The target was a chalcone isomerase domain-containing protein from Litorilituus sediminis.

Target sequence: MKQVGSAKFSLLFWDIYESTLYTHSGTYSSLQSDSPVYFKIRYLRDISSQELIARTLEQWQHLAIPDEKIEQYSELLTDLWPDIKAGDSLALLKTASQSQFFFNDKAIGMVDNQQFGDDFLSIWLSTNTSQPALRRQLLGVQYDGS

Starting binder: MNRETIYVDRQEKDKKEFALVEVYYDYDDGNYYLDIDYYEIVDGIPIKTGVEQIVIKSEPMLRFYRWLLYYLKQ

The two are predicted to dock like this:
């Protein structure tokens, strides 16, 4: 797969995580939802799985994902996500029908739900993302205004 | 919500930096804000080195940023 873009999330004096988006073409379009997408986050600080899930739920709430979906997703993530140490990576391979999670490049579990992968990636890639600058960097958008 | 000021410093050897983060709601536009003033202590004097503003458009994102600020404060 080819890199589409990468971005670093920082606050105050610290970098929190780095993220990289991959596709087969090296470009991303929401109109190509059937094509595989690989999204990898490398964490630069420790975070427990419980806190990582809580932060993820806040992002879905911001995007107005229905509470019933958020609750279902929370249960799935509780079974999948380990505690994170600085330097660890968590990645999602989203296909048309399912989402495979990787921890430090090793498969750890799959979500057999097409909506989950789209809703998870929307945290970074939605036009309503809480982090518009991060979205632009992940999509490889340059200063040409598109 | 009440206006709140949060002090965060970098507690590393030979680093004398801090930030003052003001968290508030703006009734005119309905957003929350983090107004961040950055300082470096040079020869015992705090010198303002930068500013940043984060616009927070939802209550879940206010909770997200408040958690992150307290997490980083450790």
């Amino acid at each position: 797969m080819k890199q589409v873009g990468s971005a670093k999330f920082s606050l105050l004096f610290w970098d929190i995580y780095e993220s990289t988006l991959y596709t087969h073409s090296g470009t991303y379009s929401s109109l190509q939802s059937d094509s595989p997408v690989y999204f990898k986050i490398r964490y630069l600080r420790d975070i427990s799985s419980q806190e990582l899930i809580a932060r993820t739920l806040e992002q879905w709430q911001h995007l107005a994902i229905p509470d019933e979906k958020i609750e279902q997703y929370s249960e799935l993530l509780t079974d999948l996500w380990p505690d994170i140490k600085a330097g660890d990576s968590l990645a999602l391979l989203k296909t048309a029908s399912q989402s495979q999670f990787f921890f430090n490049d090793k498969a750890i579990g799959m979500v057999d739900n097409q909506q989950f992968g789209d809703d998870f990636l929307s945290i970074w890639l939605s036009t309503n993302t809480s982090q518009p600058a991060l979205r632009r960097q992940l999509l490889g958008v340059q200063y040409d205004g598109s | 919500m009440n206006r709140e000021t949060i002090y965060v410093d970098r507690q590393e050897k030979d680093k004398k930096e801090f930030a003052l983060v003001e968290v508030y709601y703006d009734y005119d536009d309905g957003n929350y804000y983090l107004d961040i003033d950055y300082y470096e202590i040079v020869d015992g004097i705090p010198i303002k080195t930068g500013v940043e503003q984060i616009v927070i458009k939802s209550e879940p994102m206010l909770r997200f940023y408040r958690w992150l600020l307290y997490y980083l404060k450790q």

Every structure here was computed rather than measured, so each effect on binding is only a prediction.

## Step 1: E12Y and Y71L

The binder's Glu12, on its first strand, had no steady target contact, while its helical Tyr71 lay against the target's Arg45 and hydrogen-bonded to the Asp46 backbone. The predicted effect was positive, and both swaps entered the running best. Tyr12 found no lasting partner, and Leu71 only grazed Arg45 and Asp46. The contacts did not explain the gain.

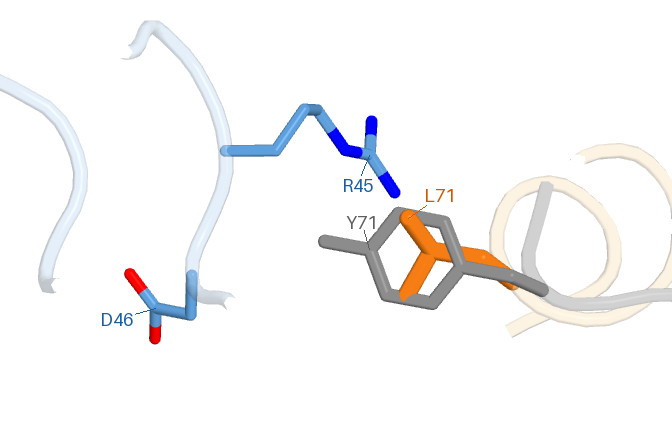
Y71L beside target Arg45 and Asp46, with the old side chain gray, the new one orange and target residues blue. In every panel, a dashed line is a polar contact in that particular model; the discussion ignores those that don't recur across predictions.

## Step 2: S58M and L71V

Ser58, in a binder loop, hydrogen-bonded to the target's His62, and Leu71 brushed target Arg45 and Asp46. These swaps had a strongly negative predicted effect and were dropped. No reliable binding pose emerged. Methionine lacks serine's hydroxyl and valine suits helices poorly, so either could have contributed.

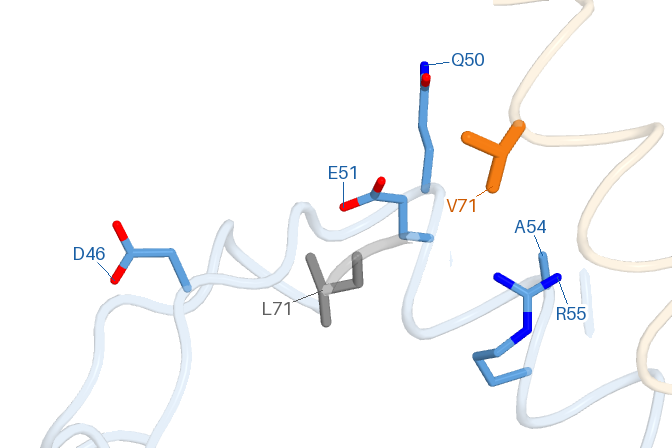
L71V, overlaid on the earlier pose, near target Asp46, Glu51 and Arg55.

## Step 3: E17L and I54P

On the binder's strands, Glu17 rested against the target's Phe13 and Ile54 skimmed its Leu11. The predicted effect was sharply negative, leaving the running best unchanged. The complex could not be modelled with confidence. Proline has no backbone NH to donate, so it may have disrupted the sheet.

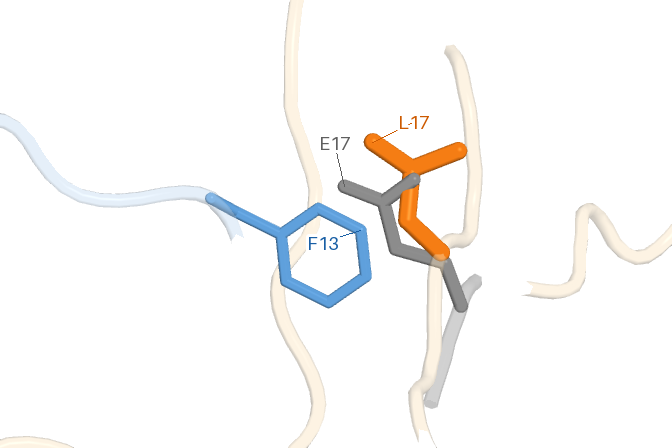
E17L beside target Phe13.

## Step 4: F64Y and L68G

In the binder's helix, Phe64 met the target's Phe9, Arg55 and Glu58, and Leu68 covered its Phe9, Leu11 and Ile16. The pair was discarded for a strongly negative predicted effect. No dependable pose was found. Glycine probably emptied a hydrophobic contact and loosened the helix, though the added hydroxyl may also have mattered.

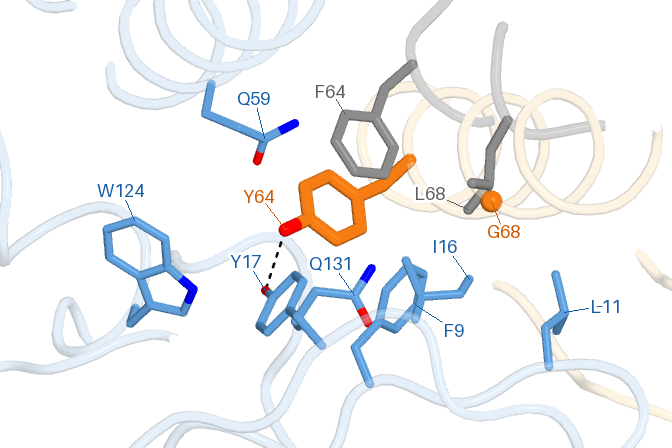
F64Y and L68G near target Phe9, Leu11, Ile16 and Gln59.

## Step 5: Q11F and K15P

Neither the binder's Gln11, on the first strand, nor Lys15, in the following loop, held a steady contact. Here the predicted effect was positive, and both swaps were carried forward.

Phe11 settled against the target's Leu12 and Trp14, replacing binder Val8 there, and binder Lys13 reached target Phe13. An aromatic ring plausibly covered this hydrophobic loop better. Pro15 stayed off the target but may have stiffened its own loop, so the credit could not be divided.

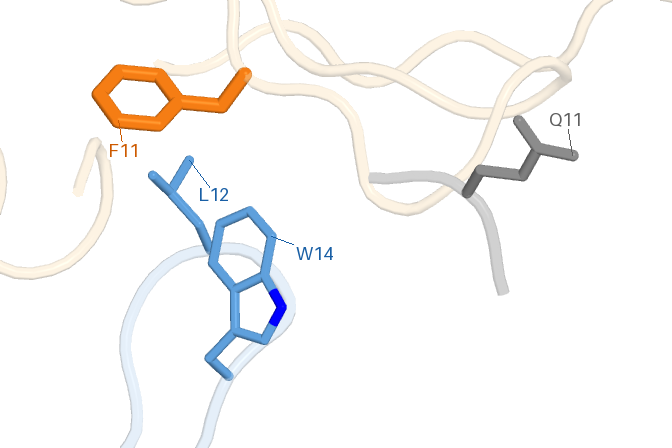
Q11F beside target Leu12 and Trp14, with the old binder overlaid on the new pose.

## Step 6: E17Q and V21I

On the binder's second strand, Glu17 touched the target's Phe13 and Val21 its Leu12. The predicted effect was neutral, so the running best stayed. Both new residues only brushed those partners, suggesting that neither close contact nor the charge at 17 was essential.

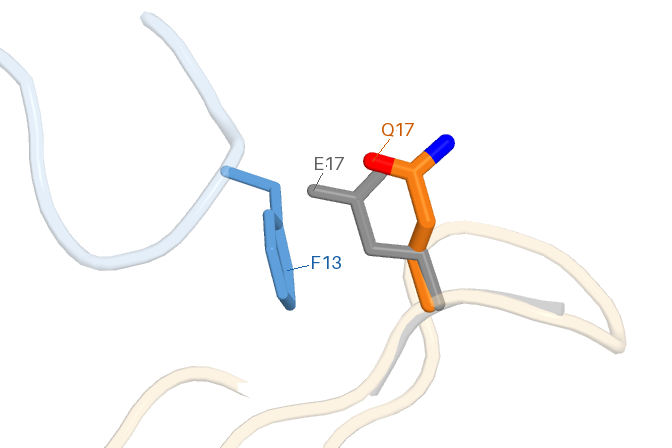
E17Q beside target Phe13.

## Step 7: F18Y and F64R

The binder's Phe18 grazed the target's Phe13, while Phe64 lay against its Phe9, Arg55 and Glu58. With a neutral predicted effect, neither swap was kept. Tyr18 remained peripheral. Arg64 retained the Phe9 contact and a backbone-mediated hydrogen bond to Glu58, so its long hydrocarbon stem may have partly replaced the ring.

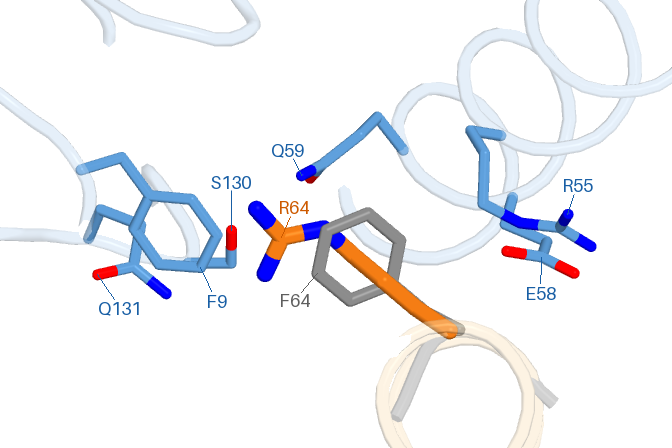
F64R among target Phe9, Arg55, Glu58 and Gln59.

## Step 8: A19K and I54A

The binder's Ala19 sat against the target's Phe13, and Ile54 lightly touched its Leu11. The predicted effect came out negative, and the swaps were dropped. Lys19 hydrogen-bonded to the target's Leu12 backbone, but binder Tyr38 lost both Leu12 and Phe13, and Ala54 made no steady contact. Lysine may have crowded out better packing, or alanine weakened the sheet.

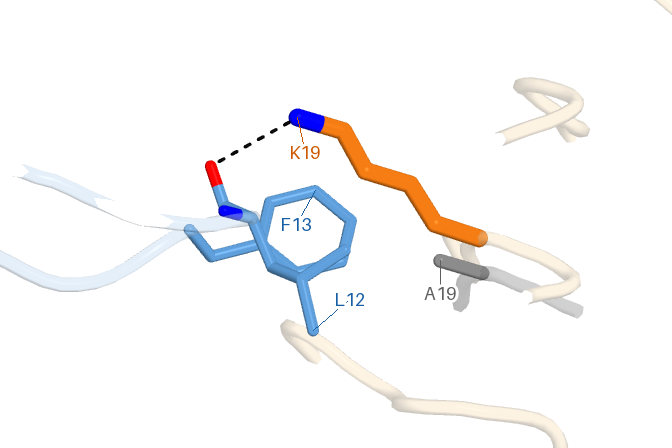
A19K beside target Leu12 and Phe13.

## Step 9: M1R and W67F

The binder's Met1 was clear of the interface, whereas helical Trp67 lay against the target's Ile47, Glu51 and Arg55, hydrogen-bonding to Glu51. The running best stood, as the predicted effect was neutral. Arg1 stayed unengaged. Phe67 lost the hydrogen bond and Ile47, but binder Leu71 picked up Ile47, perhaps compensating.

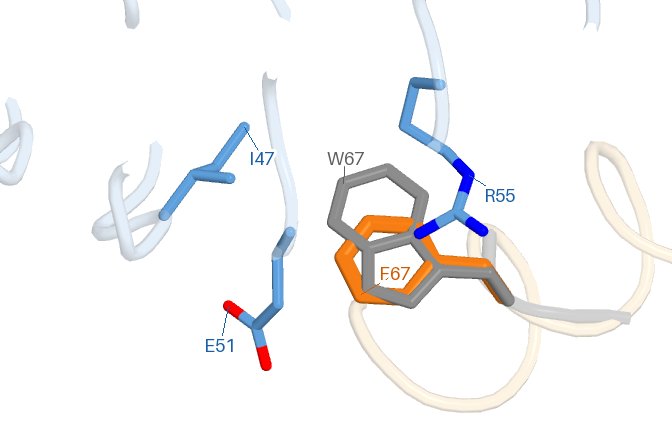
W67F beside target Ile47, Glu51 and Arg55.

## Step 10: K13W and W67Y

The binder's Lys13 leaned on the target's Phe13, and Trp67 spanned its Ile47, Glu51 and Arg55. A strongly negative predicted effect ruled this pair out. Trp13 reached target Phe13 and Trp14, while binder Glu17 and Ala19 lost Phe13. Tyr67 made the same contacts as the tolerated phenylalanine, which cast suspicion on the bulk at 13 without clearing tyrosine's hydroxyl.

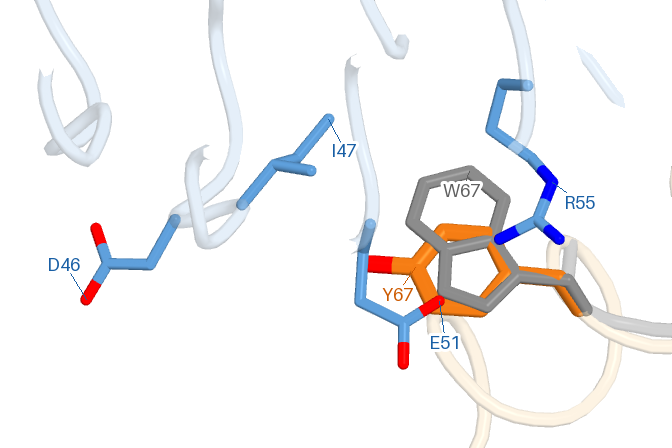
W67Y near target Ile47, Glu51 and Arg55.

## Step 11: Y38V and Y65L

Tyr38, on the binder's third strand, covered the target's Leu12 and Phe13, and helical Tyr65 hydrogen-bonded to its Gln131. The predicted effect was negative, and both tyrosines stayed. Val38 reached only Phe13, and Leu65, lacking a hydroxyl, had no steady partner. Either loss might have been responsible.

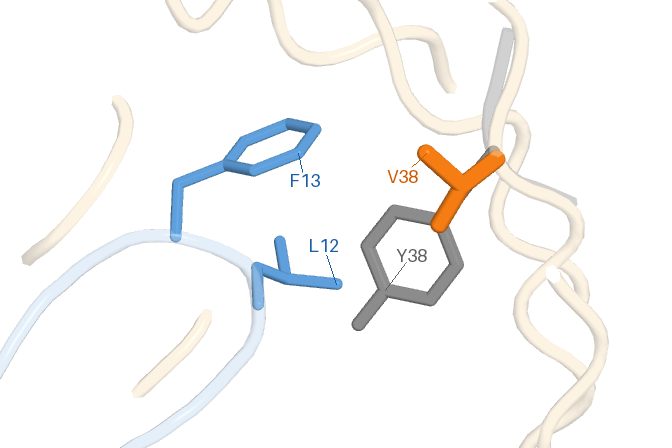
Y38V beside target Leu12 and Phe13.

## Step 12: Y12L and L72E

The binder's Tyr12 skimmed the target's Phe13 and Trp14, while Leu72, late in the helix, nestled against its Leu11, Trp14 and Ile16. The predicted effect was heavily negative, so neither swap survived. The pose shifted, Leu12 of the binder had no steady contact, and Glu72 kept only Trp14. A charge in this hydrophobic patch was the likelier cause, since burying a carboxylate strips away its water.

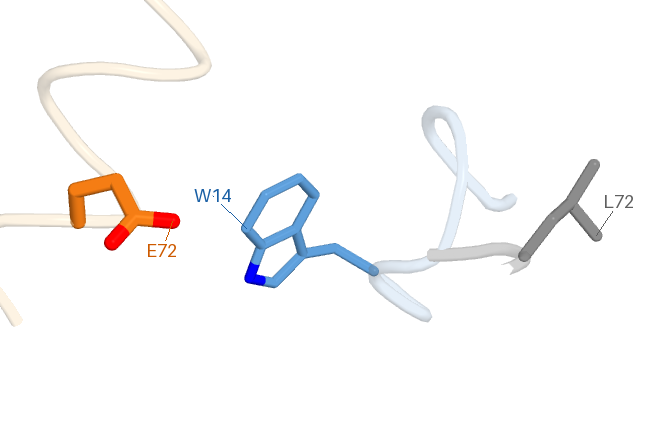
L72E beside target Trp14, with the old binder overlaid on the new pose.

## Step 13: R63N and W67F

The binder's helical Arg63 formed a salt bridge with the target's Glu58 and a hydrogen bond with its Gln61, and Trp67 touched target Ile47, Glu51 and Arg55. The predicted effect proved neutral, and nothing was adopted. Asn63 lost both bonds, and Phe67 again kept Glu51 and Arg55. These polar bonds seemed dispensable, perhaps because water competed for them.

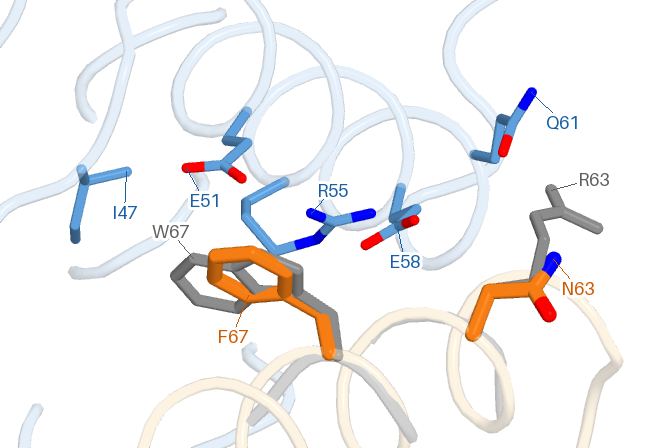
W67F and R63N near target Glu51, Arg55, Glu58 and Gln61.

## Step 14: L34W and L71H

Leu34, on the binder's third strand, brushed the target's Leu11, and Leu71 now rested on its Ile16 and Arg45. The swaps were rejected, their predicted effect being strongly negative. Trp34 pressed on Leu11, while His71 traded its packing for a hydrogen bond to the target's Asp46 backbone. Binder Phe11 also lost target Trp14. Crowding at 34 or lost hydrophobic cover at 71 could have been the reason.

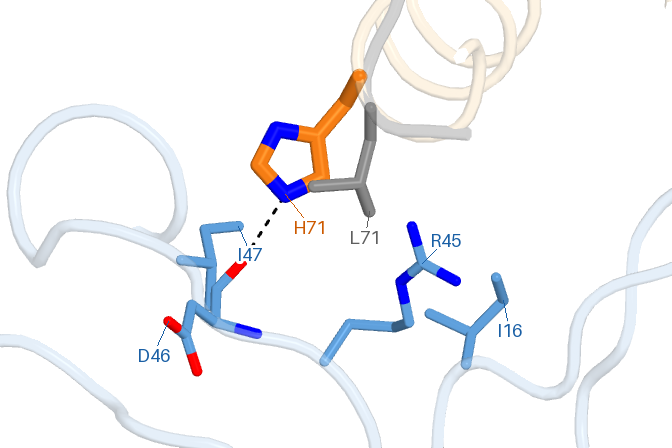
L71H near target Ile16, Arg45 and Asp46.

## Step 15: K13R and Y70A

The binder's Lys13 touched the target's Phe13, and helical Tyr70 had no regular partner. This step had a neutral predicted effect and was not carried forward. Arg13 kept the contact, as suited another long, positive side chain, and Ala70 stayed off the target.

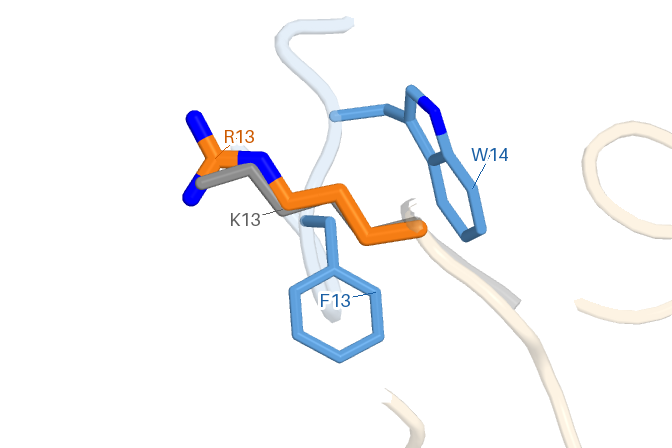
K13R near target Phe13 and Trp14.

## Step 16: K13E and M61R

The binder's Lys13 lay on the target's Phe13, and Met61, early in the helix, fitted among its Gln59, His62 and Ser130. The predicted effect was negative, so the running best held. Glu13 still touched Phe13. Arg61 hydrogen-bonded to the Ser130 backbone but lost Gln59, and binder Arg63 and Phe64 loosened their hold on target Glu58. Either charge change may have been unfavorable.

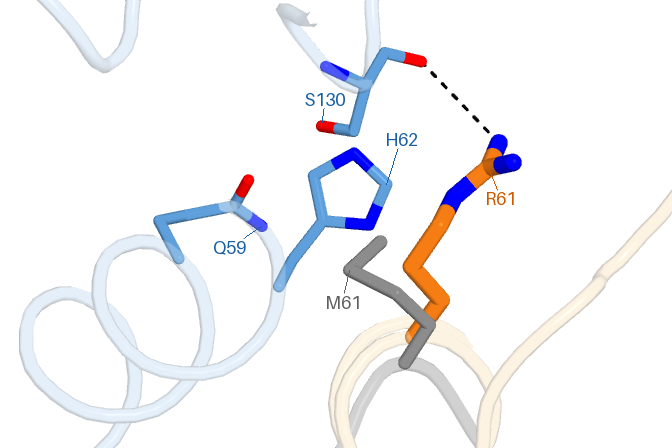
M61R among target Gln59, His62 and Ser130.

## Step 17: F64Q and L72Y

The binder's Phe64 contacted the target's Phe9, Arg55 and Glu58, and Leu72 its Leu11, Trp14 and Ile16. Strongly negative in predicted effect, the pair was set aside. Gln64 hydrogen-bonded to target Arg55, Glu58 and Gln59 but left Phe9, which the tolerated arginine had kept. Tyr72 bonded to the target backbone at Leu11 and Trp14. The new bonds apparently did not repay the cost of putting polar groups on hydrophobic surfaces.

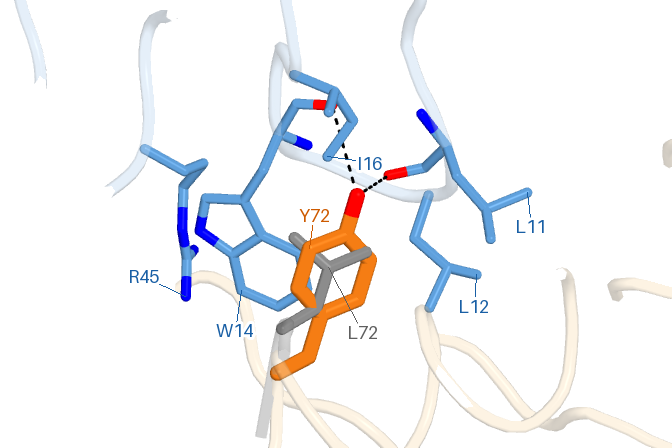
L72Y among target Leu11, Leu12, Trp14 and Ile16.

## Step 18: V21I and W67F

The binder's Val21 touched the target's Leu12, and Trp67 its Ile47, Glu51 and Arg55. The predicted effect was neutral, and the running best remained. Ile21 only grazed Leu12, while Phe67 again ceded Ile47 to binder Leu71, suggesting some latitude at both positions.

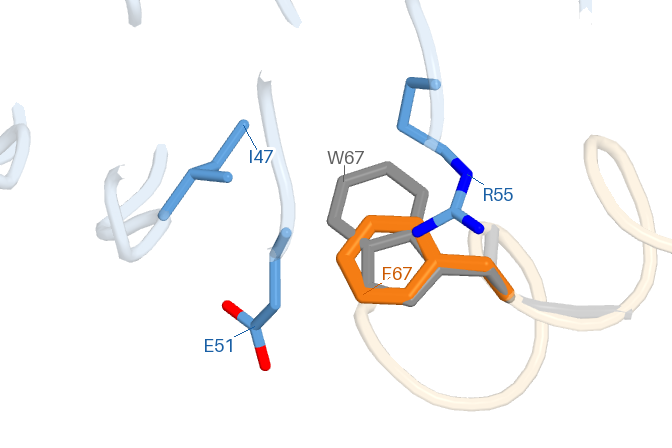
W67F next to target Ile47, Glu51 and Arg55.

## The best design and its lessons

The overall best came from step 5 and carried Q11F, E12Y, K15P and Y71L. Together they had a strongly positive predicted effect relative to the start, with a confidently modelled interface.

Final binder: MNRETIYVDRFYKDPKEFALVEVYYDYDDGNYYLDIDYYEIVDGIPIKTGVEQIVIKSEPMLRFYRWLLYLLKQ

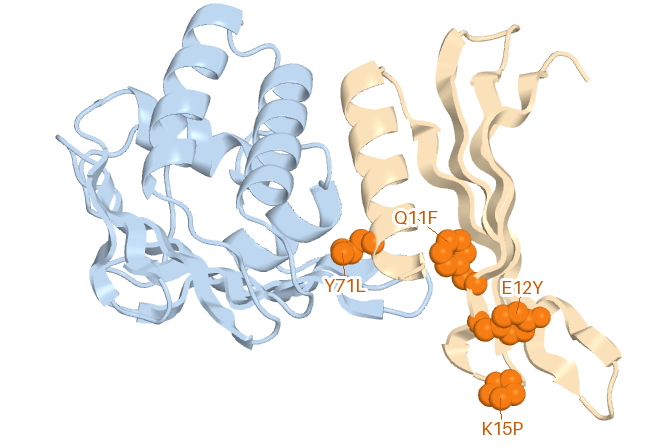
The final complex, with the target pale blue, the binder pale orange and side chains that differ from the start as orange spheres.

Because swaps came in pairs, preferences at single positions remained inferences. The predictions favored hydrophobic cover of the target's stretch from Phe9 to Ile16. On the binder's helix, that meant leucines at 68, 71 and 72, and a side chain at 64 able to reach target Phe9, either phenylalanine or arginine. On its sheet, it meant aromatic rings at 11 and 38, a small residue at 19, and lysine or arginine at 13.

Further along the interface, the predictions favored keeping binder Met61 by target His62, Tyr65 by target Gln131, and tryptophan or phenylalanine at 67 against target Glu51 and Arg55. The salt bridge from binder position 63 appeared optional. They argued against proline within a strand, glycine within the helix, extra bulk at binder positions 13, 19 and 34, and polar groups at 71 or 72, even when these added hydrogen bonds.